The target is a metal dependent phosphohydrolase from Thermodesulfobacteriota.

Target sequence: MTYQERKGQLVKALADFFEQDYRRIGHAIEVLQEAEKLLTEHPGADAEVLLASALLHDVGIKPSEERLGYNNGQTQEELGPPVASRILQHCGFTSCKIPLVAAIIGNHHSPSRIAAVELEILKQADRVVNRRSA

Starting binder: MKYRLTVDDEEHILEFTPIGPNRFKAYDPEEDITYNAYLRNSPQYGLSITLQIVDSEEEPTIQADEPLEDGMKGKLWYDGEDDEHDAVFERID

Folding the sequences together gives this model.
Amino acid sequence: MTYQERKGQLVKALADFFEQDYRRIGHAIEVLQEAEKLLTEHPGADAEVLLASALLHDVGIKPSEERLGYNNGQTQEELGPPVASRILQHCGFTSCKIPLVAAIIGNHHSPSRIAAVELEILKQADRVVNRRSA
Amino acid sequence: MKYRLTVDDEEHILEFTPIGPNRFKAYDPEEDITYNAYLRNSPQYGLSITLQIVDSEEEPTIQADEPLEDGMKGKLWYDGEDDEHDAVFERID
């Protein structure tokens, strides 16, 4: 499956997951766009891992709000990885890469505990997009 | 309930008001900022408290990775940043 075919598949999965929450869908797409710009500066980064991580980094928000009535970085990191893994499994995503995507999502709000360039790219991309909204 | 939060030797006074199980409003009178404070116990972080500015979905938050108790010491980090800060949380009333 090509990068562009995977991107289309995962954008559809993102939209199906968030339904009418267009702001969160839009945010994830903007973060991906920034991450893609940064990818050219990081030859060691795995484009497929970054793609999935950027599109799915906020999926923990939904179970956080449903189960707790609120969300924050801690609850997203706790509840997001299982949701992302399930979505990726259903999409037939590269199975050996799913654990890294889940680990990245589980660390995107707190000090980095893994040495993954894709995590650093995601944090930077998310920061850029969030500053535009300020 | 009044607490002193010391972050890297910088002191902050926070006034906690319970609003539910493990949930508080935390008011900083010096900065005139109100936080939603969420106390959690989770396998990933252990006991922790997250401070989140009221009515902000993407504003920086102050998070501790250990429970806030009288005399408790832990680490504090701001949302999405790698720097960790030494934090001490003390009840003062």

Every structure and binding outcome here is predicted from modeled complexes, and none is measured.

Problem: The starting binder is our baseline. Its strand residue R40 forms a salt bridge with target E78 and rests against T75. In its loops, Y45 lies on target Q74 and E77, hydrogen bonding to E77, while E58 has no steady partner. If we introduce R40V + Y45E + E58P, should we expect improvement?

Solution: No, expect a large decline, so the baseline stays. No reliable complex emerges. Plausibly, valine forfeits the salt bridge while the new glutamate is repelled by target E77 and E78.

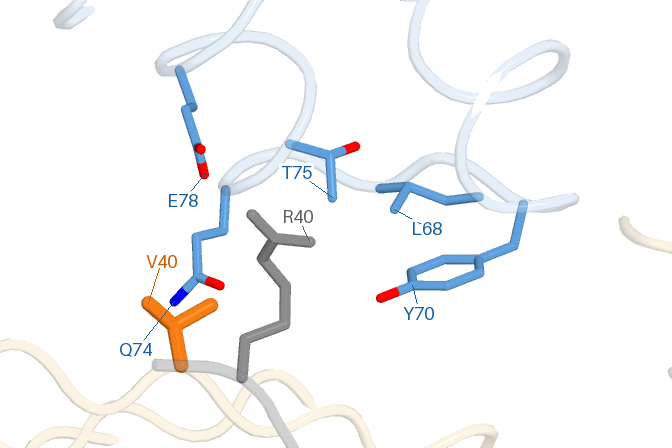
R40V overlaid on the baseline pose near target Q74, T75 and E78, with the old side chain gray, the new one orange and target residues blue. Each close-up shows one of several predicted models, with close polar atoms joined by dashes; some don't hold up in repeat predictions, and the text doesn't count them.

Problem: In the binder's loops, Q44 grazes target E77, E78 and G106, while D79 touches and hydrogen bonds to target H109. Is Q44M + D79N predicted to be the better binder?

Solution: No, it is predicted comparable, and we keep the baseline. M44 settles against target E77 and E78, and binder S42 and Y45 also engage E78. N79 still touches target H109 but loses the hydrogen bond, so gains and losses may cancel.

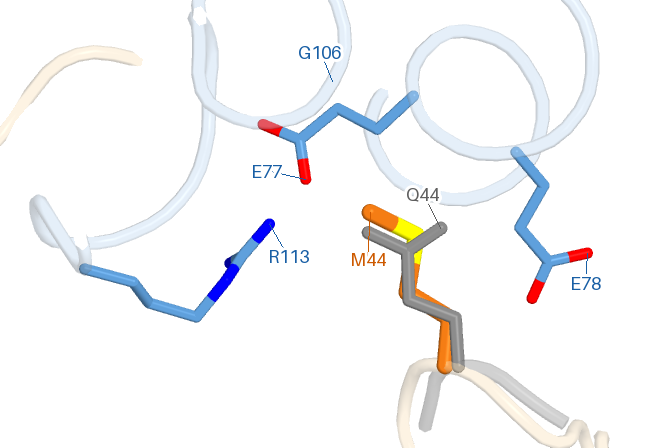
Q44M beside target E77, E78 and G106.

Problem: Binder loop residues E57 and E58 make no lasting contact with the target. Is predicted binding better after E57N + E58K, or not?

Solution: Not better; it is about unchanged, and neither mutation is kept. N57 only brushes target N130 and K58 finds no partner, which may be why the change in charge matters so little.

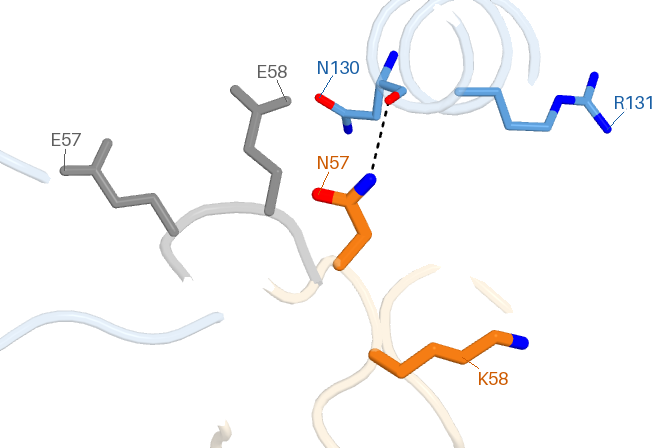
E57N + E58K near target N130 and R131, with the old binder overlaid on the new pose.

Problem: Binder strand residue Y38 leans on target Y70, and loop residue D79 hydrogen bonds to target H109. Should we expect Y38L + D79S to improve the binder?

Solution: Yes, improvement is expected, and this becomes the baseline. L38 and S79 preserve those contacts with smaller side chains. Binder Y45 now meets target E78, and binder D82 nestles against target S112, no longer close to the like-charged E120. Less repulsion may help, but neither mutation is tested alone.

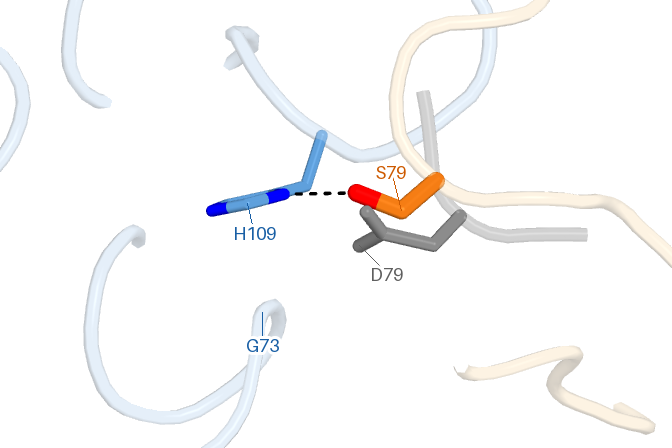
D79S with target G73 and H109.

Problem: Binder R40 now hydrogen bonds to target Y70 and Q74 besides pairing with E78, and binder E57 skims target R23. Is R40W + E57T predicted to bind better?

Solution: No, it is predicted far worse and is dropped. The binder cannot be placed with confidence. A rigid, bulky indole probably cannot reproduce arginine's spread of polar contacts.

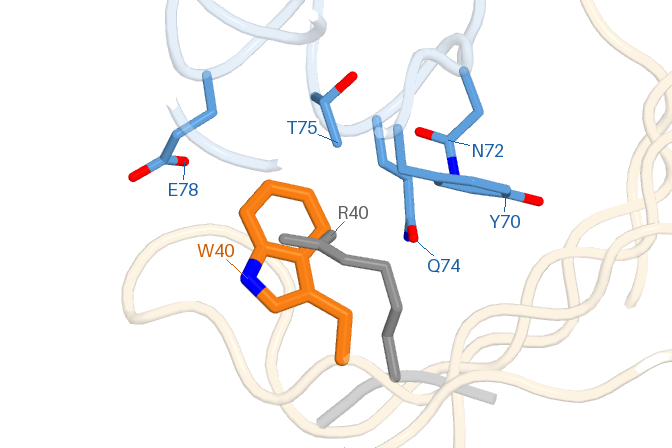
R40W among target Y70, Q74 and E78.

Problem: Binder Y45 covers target Q74 and E78 and hydrogen bonds to E77, while binder strand residue I62 has no stable contact. Is predicted binding better after Y45F + I62V, or not?

Solution: Better, yes, and both mutations join the baseline. F45 lies across target Q74, E77 and E78, though binder S79 loses its packing against target H109. The ring's fit against the carbon portions of those polar side chains seems to matter more than the hydroxyl, but V62 could contribute indirectly.

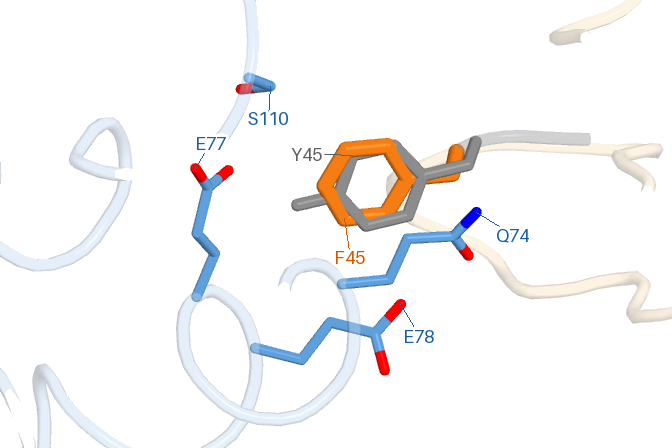
Y45F against target Q74, E77 and E78.

Problem: On the binder's strands, R40 bonds to target Y70, Q74 and E78, and W77 rests on target S110 and P111. If we introduce R40Y + W77T, should we expect improvement?

Solution: No, expect a steep decline, and the baseline holds. There is no dependable pose to inspect, but the step likely weakens two anchors at once, a polar network and a broad aromatic contact.

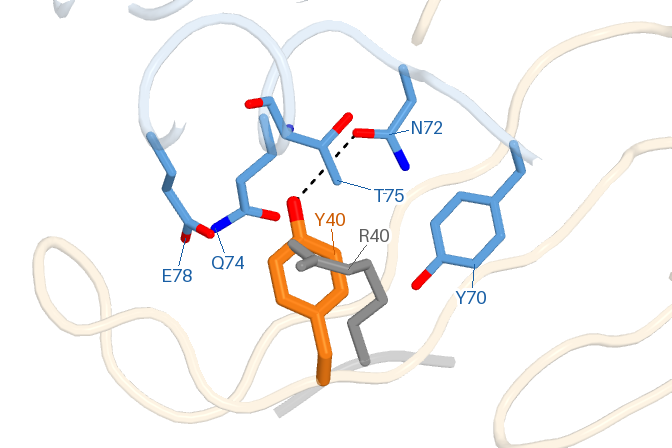
R40Y near target Y70, Q74 and E78.

Problem: In the binder's loops, E59 lies against target N72 and hydrogen bonds to the G73 backbone, while E84 touches target P111. Is E59D + E84D predicted to be the better binder?

Solution: No, it is predicted much worse and is set aside. D59 keeps the backbone bond but loses target N72, and D84 leaves target P111. Binder D82 also sits near the like-charged target E120 again. Both mutations preserve charge, so shorter reach is the likely cost.

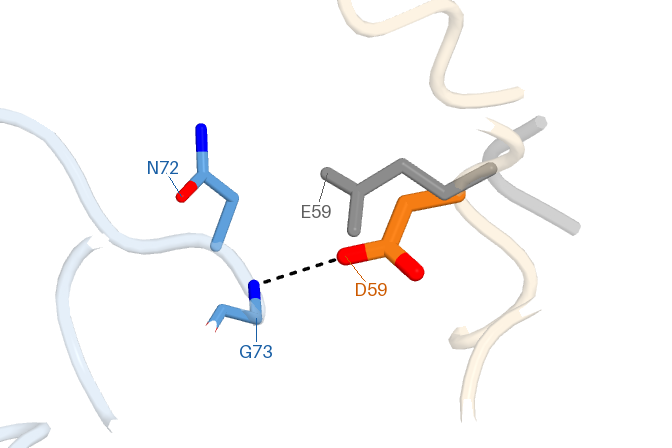
E59D beside target N72 and G73.

Problem: Binder R40 pairs with target E78, and loop residue E81 lightly touches target H109 and P111. Is predicted binding better after the charge reversals R40E + E81R, or not?

Solution: It is not; the prediction is far worse, and we keep neither. No trustworthy complex results. Repulsion between binder E40 and target E78 is a reasonable suspect, though R81 may share the blame.

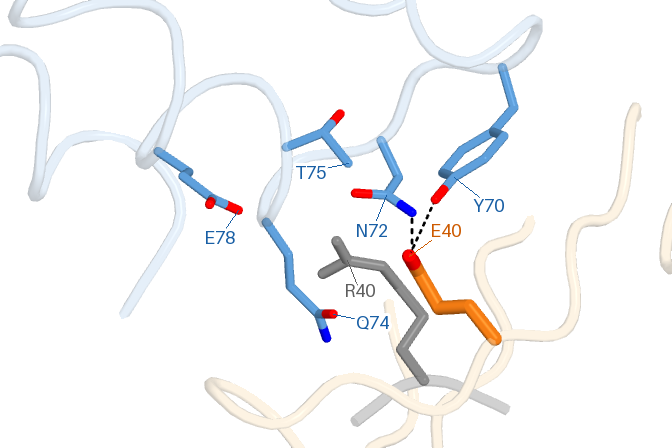
R40E with target Y70, Q74 and E78.

Problem: Binder loop residue S42 hydrogen bonds to target E78, and strand residue T61 just reaches target Q74. Should we expect S42T + T61Y to improve the binder?

Solution: No, expect a large decline, leaving the baseline as it is. Y61 presses on target G73 and Q74 and bonds to their backbone, and binder E57 pairs with target R23. However, T42 loses target E78, and binder R40 loses its bond to target Y70. The added bulk may shift the binder at the expense of more useful contacts.

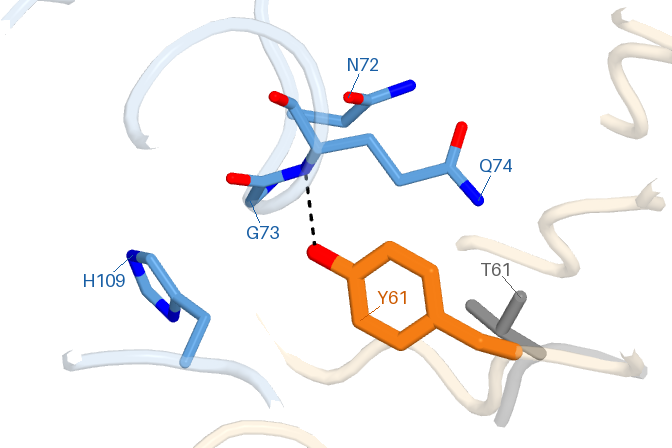
T61Y next to target G73 and Q74.

Problem: Binder F45 spans target Q74, E77 and E78. Binder loop residue D82 hydrogen bonds to the side chain and backbone of target S112 and forms a salt bridge with K123. Is F45Y + D82I predicted to bind better?

Solution: No, it is predicted far worse and is discarded. Y45 regains its bond to target E77, but I82 holds none of aspartate's contacts. Since earlier baselines tolerate Y45, losing D82 is probably the larger cost.

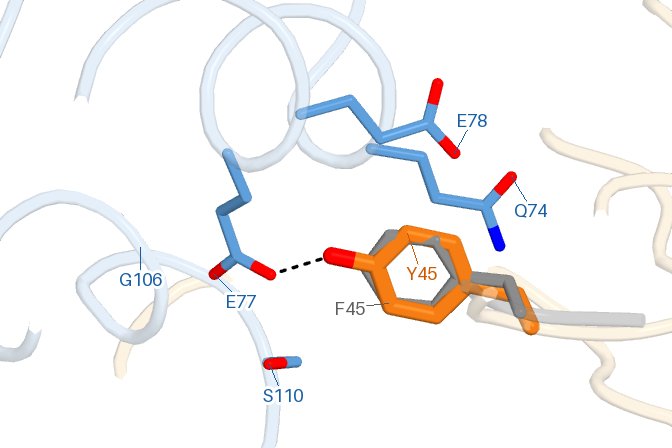
F45Y beside target Q74, E77 and E78.

Problem: Binder R40 engages target Y70, Q74 and E78, while binder E59 engages target N72 and G73. Is predicted binding better after R40V + E59S, or not?

Solution: No, the prediction is much worse, and the baseline stands. The variant has no convincing placement, perhaps because both new side chains are too short to reach their former partners.

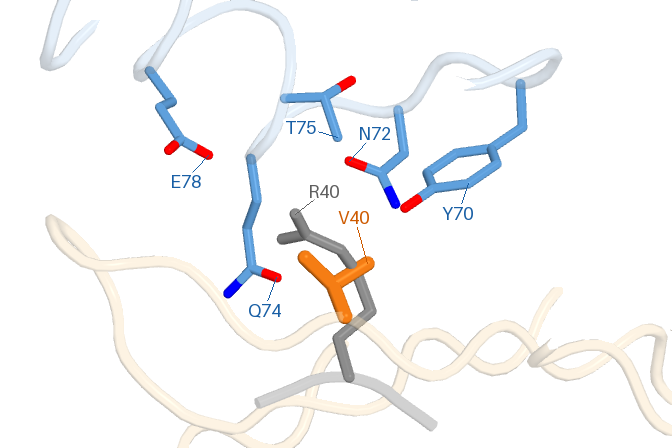
R40V among target Y70, N72, Q74 and E78.

Problem: Binder R40 has those same three partners, strand residue T50 grazes target N72 and Q74, and binder E57 has no steady contact. If we introduce R40Q + T50I + E57Y, should we expect improvement?

Solution: Yes, improvement is expected, and all three enter the baseline. Q40 hydrogen bonds to target N72 and Q74, and I50 fits against the same pair. Y57 lies on target N130 and R131, and binder W77 gains target Q74. The salt bridge is thus dispensable in this company. Glutamine may suit because, like arginine, it is a flexible hydrogen bond donor with reach, but the credit cannot be divided.

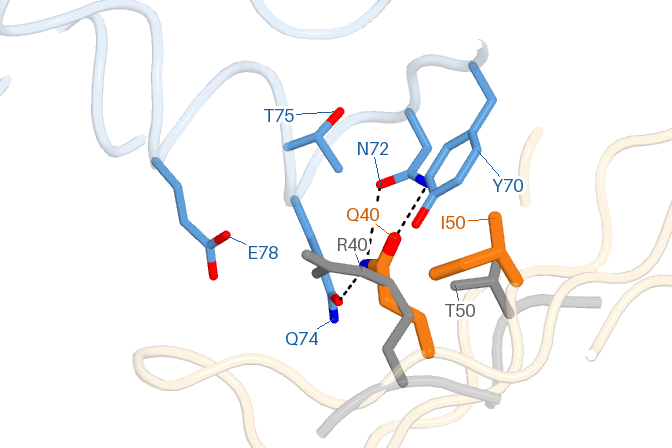
R40Q + T50I with target N72, Q74 and E78.

Problem: Binder Q44 now rests on target E78, and binder I50 on target N72 and Q74. Is Q44R + I50V predicted to be the better binder?

Solution: No, it is predicted worse and is not kept. R44 gains a salt bridge to target E77 and a bond to the G106 backbone, but approaches the positive R113. Binder V50 and W77 both lose target Q74. Thinner packing and repulsion may outweigh the new bonds.

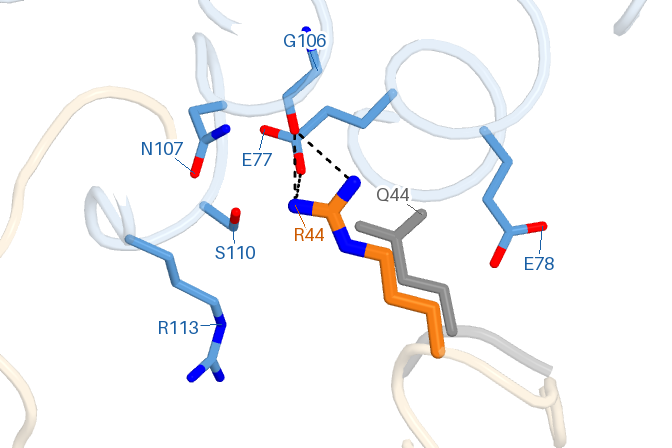
Q44R near target E77, G106 and R113.

Problem: Binder Q44 contacts target E78, and binder E84 contacts target P111. Is predicted binding better after Q44R + E84L, or not?

Solution: It is not; the prediction is worse, so the baseline remains. L84 retains target P111, and R44 again bonds to target E77 and G106. Yet binder S42 and F45 lose target E78, and binder Q40 loses its bond to target N72. Arginine may unsettle its neighbors, though neither step isolates it.

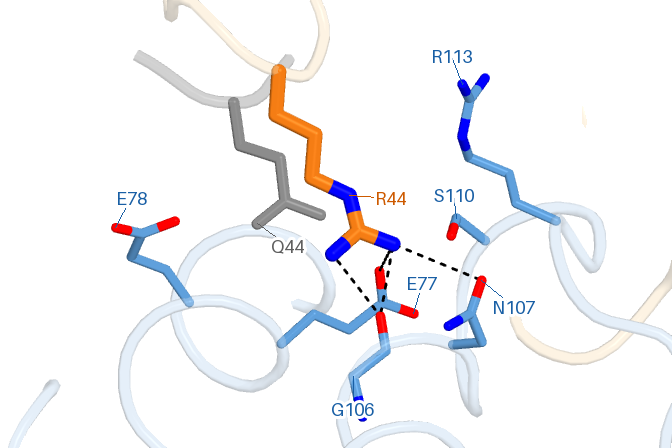
Q44R with target E77, E78 and G106.

Problem: Binder Q40 bonds to target N72 and Q74, and binder D82 to target S112 and K123. Should we expect Q40T + D82L to improve the binder?

Solution: No, expect a sharp decline, and we drop both. The pose is too uncertain to read. Threonine probably lacks glutamine's reach, and leucine's side chain can supply neither hydrogen bonds nor charge.

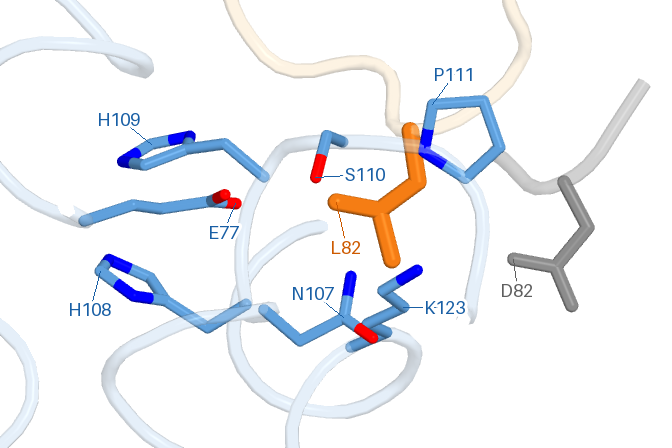
D82L overlaid on the baseline pose near target H109, P111 and K123.

Problem: In the binder's loops, F45 covers target Q74, E77 and E78; E81 skims target H109, P111 and R127; and D82 holds target S112 and K123. Is F45Q + E81D + D82T predicted to bind better?

Solution: No, it is predicted far worse and goes no further. Q45 offers only a hydrogen bond to target Q74, while D81 and T82 have no lasting partners. Losing both the ring and the aspartate's bonds likely explains the fall.

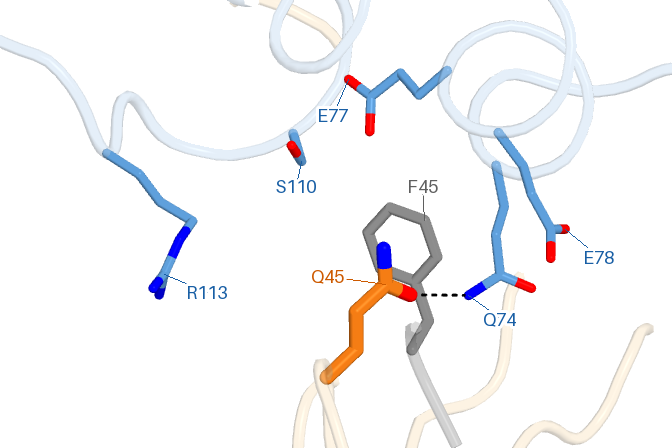
F45Q beside target Q74, E77 and E78.

Problem: Binder L38 sits against target Y70, and binder E81 only brushes target H109, P111 and R127. Is predicted binding better after L38E + E81Q, or not?

Solution: No, the prediction is worse, and the baseline is retained. Both positions keep their contacts, although binder W77 slips off target Q74. The contacts explain little here; a charge against the ring of target Y70 may be less favorable than leucine.

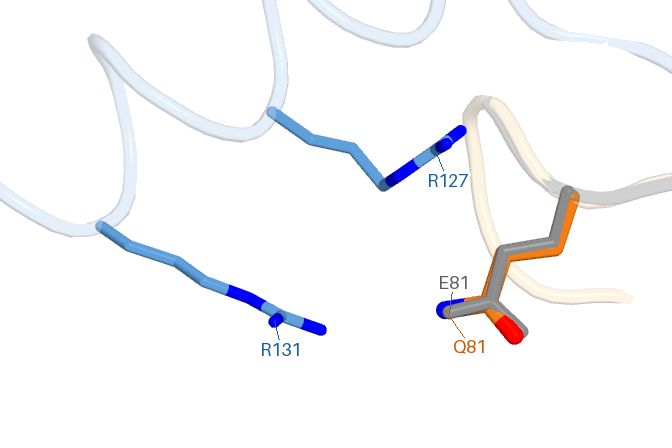
E81Q near target R127 and R131.

Problem: Binder strand residue R23 grazes target G69 and Y70, binder E59 holds target N72 and G73, and binder E84 meets target P111. If we introduce R23Y + E59Y + E84W, should we expect improvement?

Solution: No, expect a large decline, and none is kept. Three aromatic side chains may crowd the interface, but without a credible pose the cause stays open.

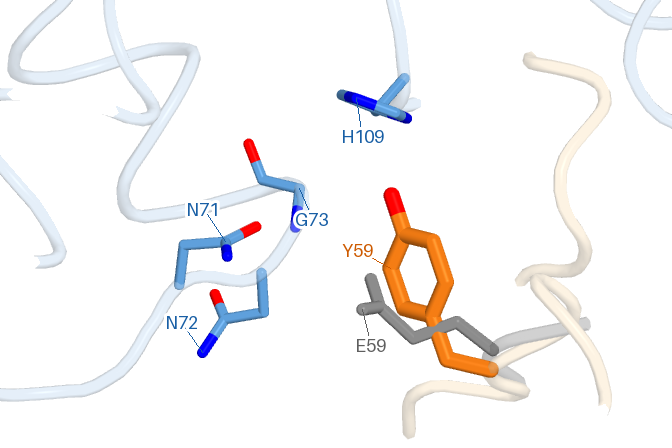
E59Y overlaid on the baseline pose near target N71, N72 and G73.

The best design overall carries Y38L + R40Q + Y45F + T50I + E57Y + I62V + D79S. It is predicted to bind far better than the start, with a confidently modeled interface.

Final binder: MKYRLTVDDEEHILEFTPIGPNRFKAYDPEEDITYNALLQNSPQFGLSIILQIVDSYEEPTVQADEPLEDGMKGKLWYSGEDDEHDAVFERID

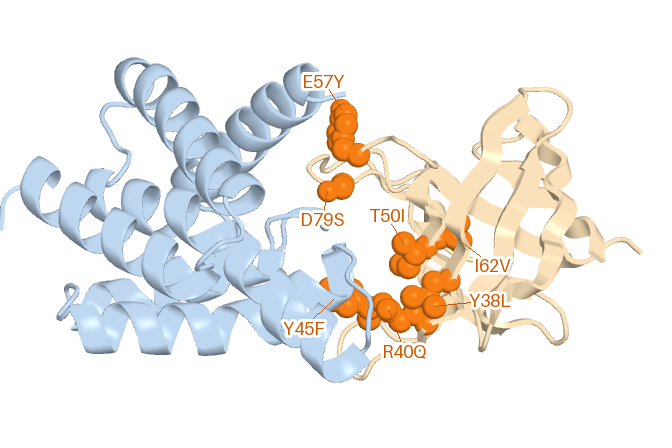
The whole final complex, with the target pale blue, the binder pale orange and the mutated side chains as orange spheres.

What does this target want from a binder? Around target N72, Q74, E77 and E78, the predictions favor hydrophobic packing surrounded by hydrogen bonds. On the binder, an aromatic F45 and an aliphatic I50 provide the packing, helped by a neutral Q44, while Q40, S42, S48 and a full-length E59 provide the bonds. Along target H109 to S112, they favor binder W77's broad ring, hydrogen bonds from the small S79 and the G80 backbone, and enough length at position 84 to reach target P111. They also favor an aspartate at binder position 82 to link target S112 and K123. Binder L38 on target Y70 and binder Y57 on target N130 and R131 extend the interface.

Because the mutations come in groups, lessons about single positions are inferences. The predictions disfavor short, aromatic or acidic residues at binder position 40, replacing D82, removing the ring at 45, shortening E59 and E84, and placing arginine at 44. They do not reward a new salt bridge or hydrogen bond that comes with a loosening of the contacts around it.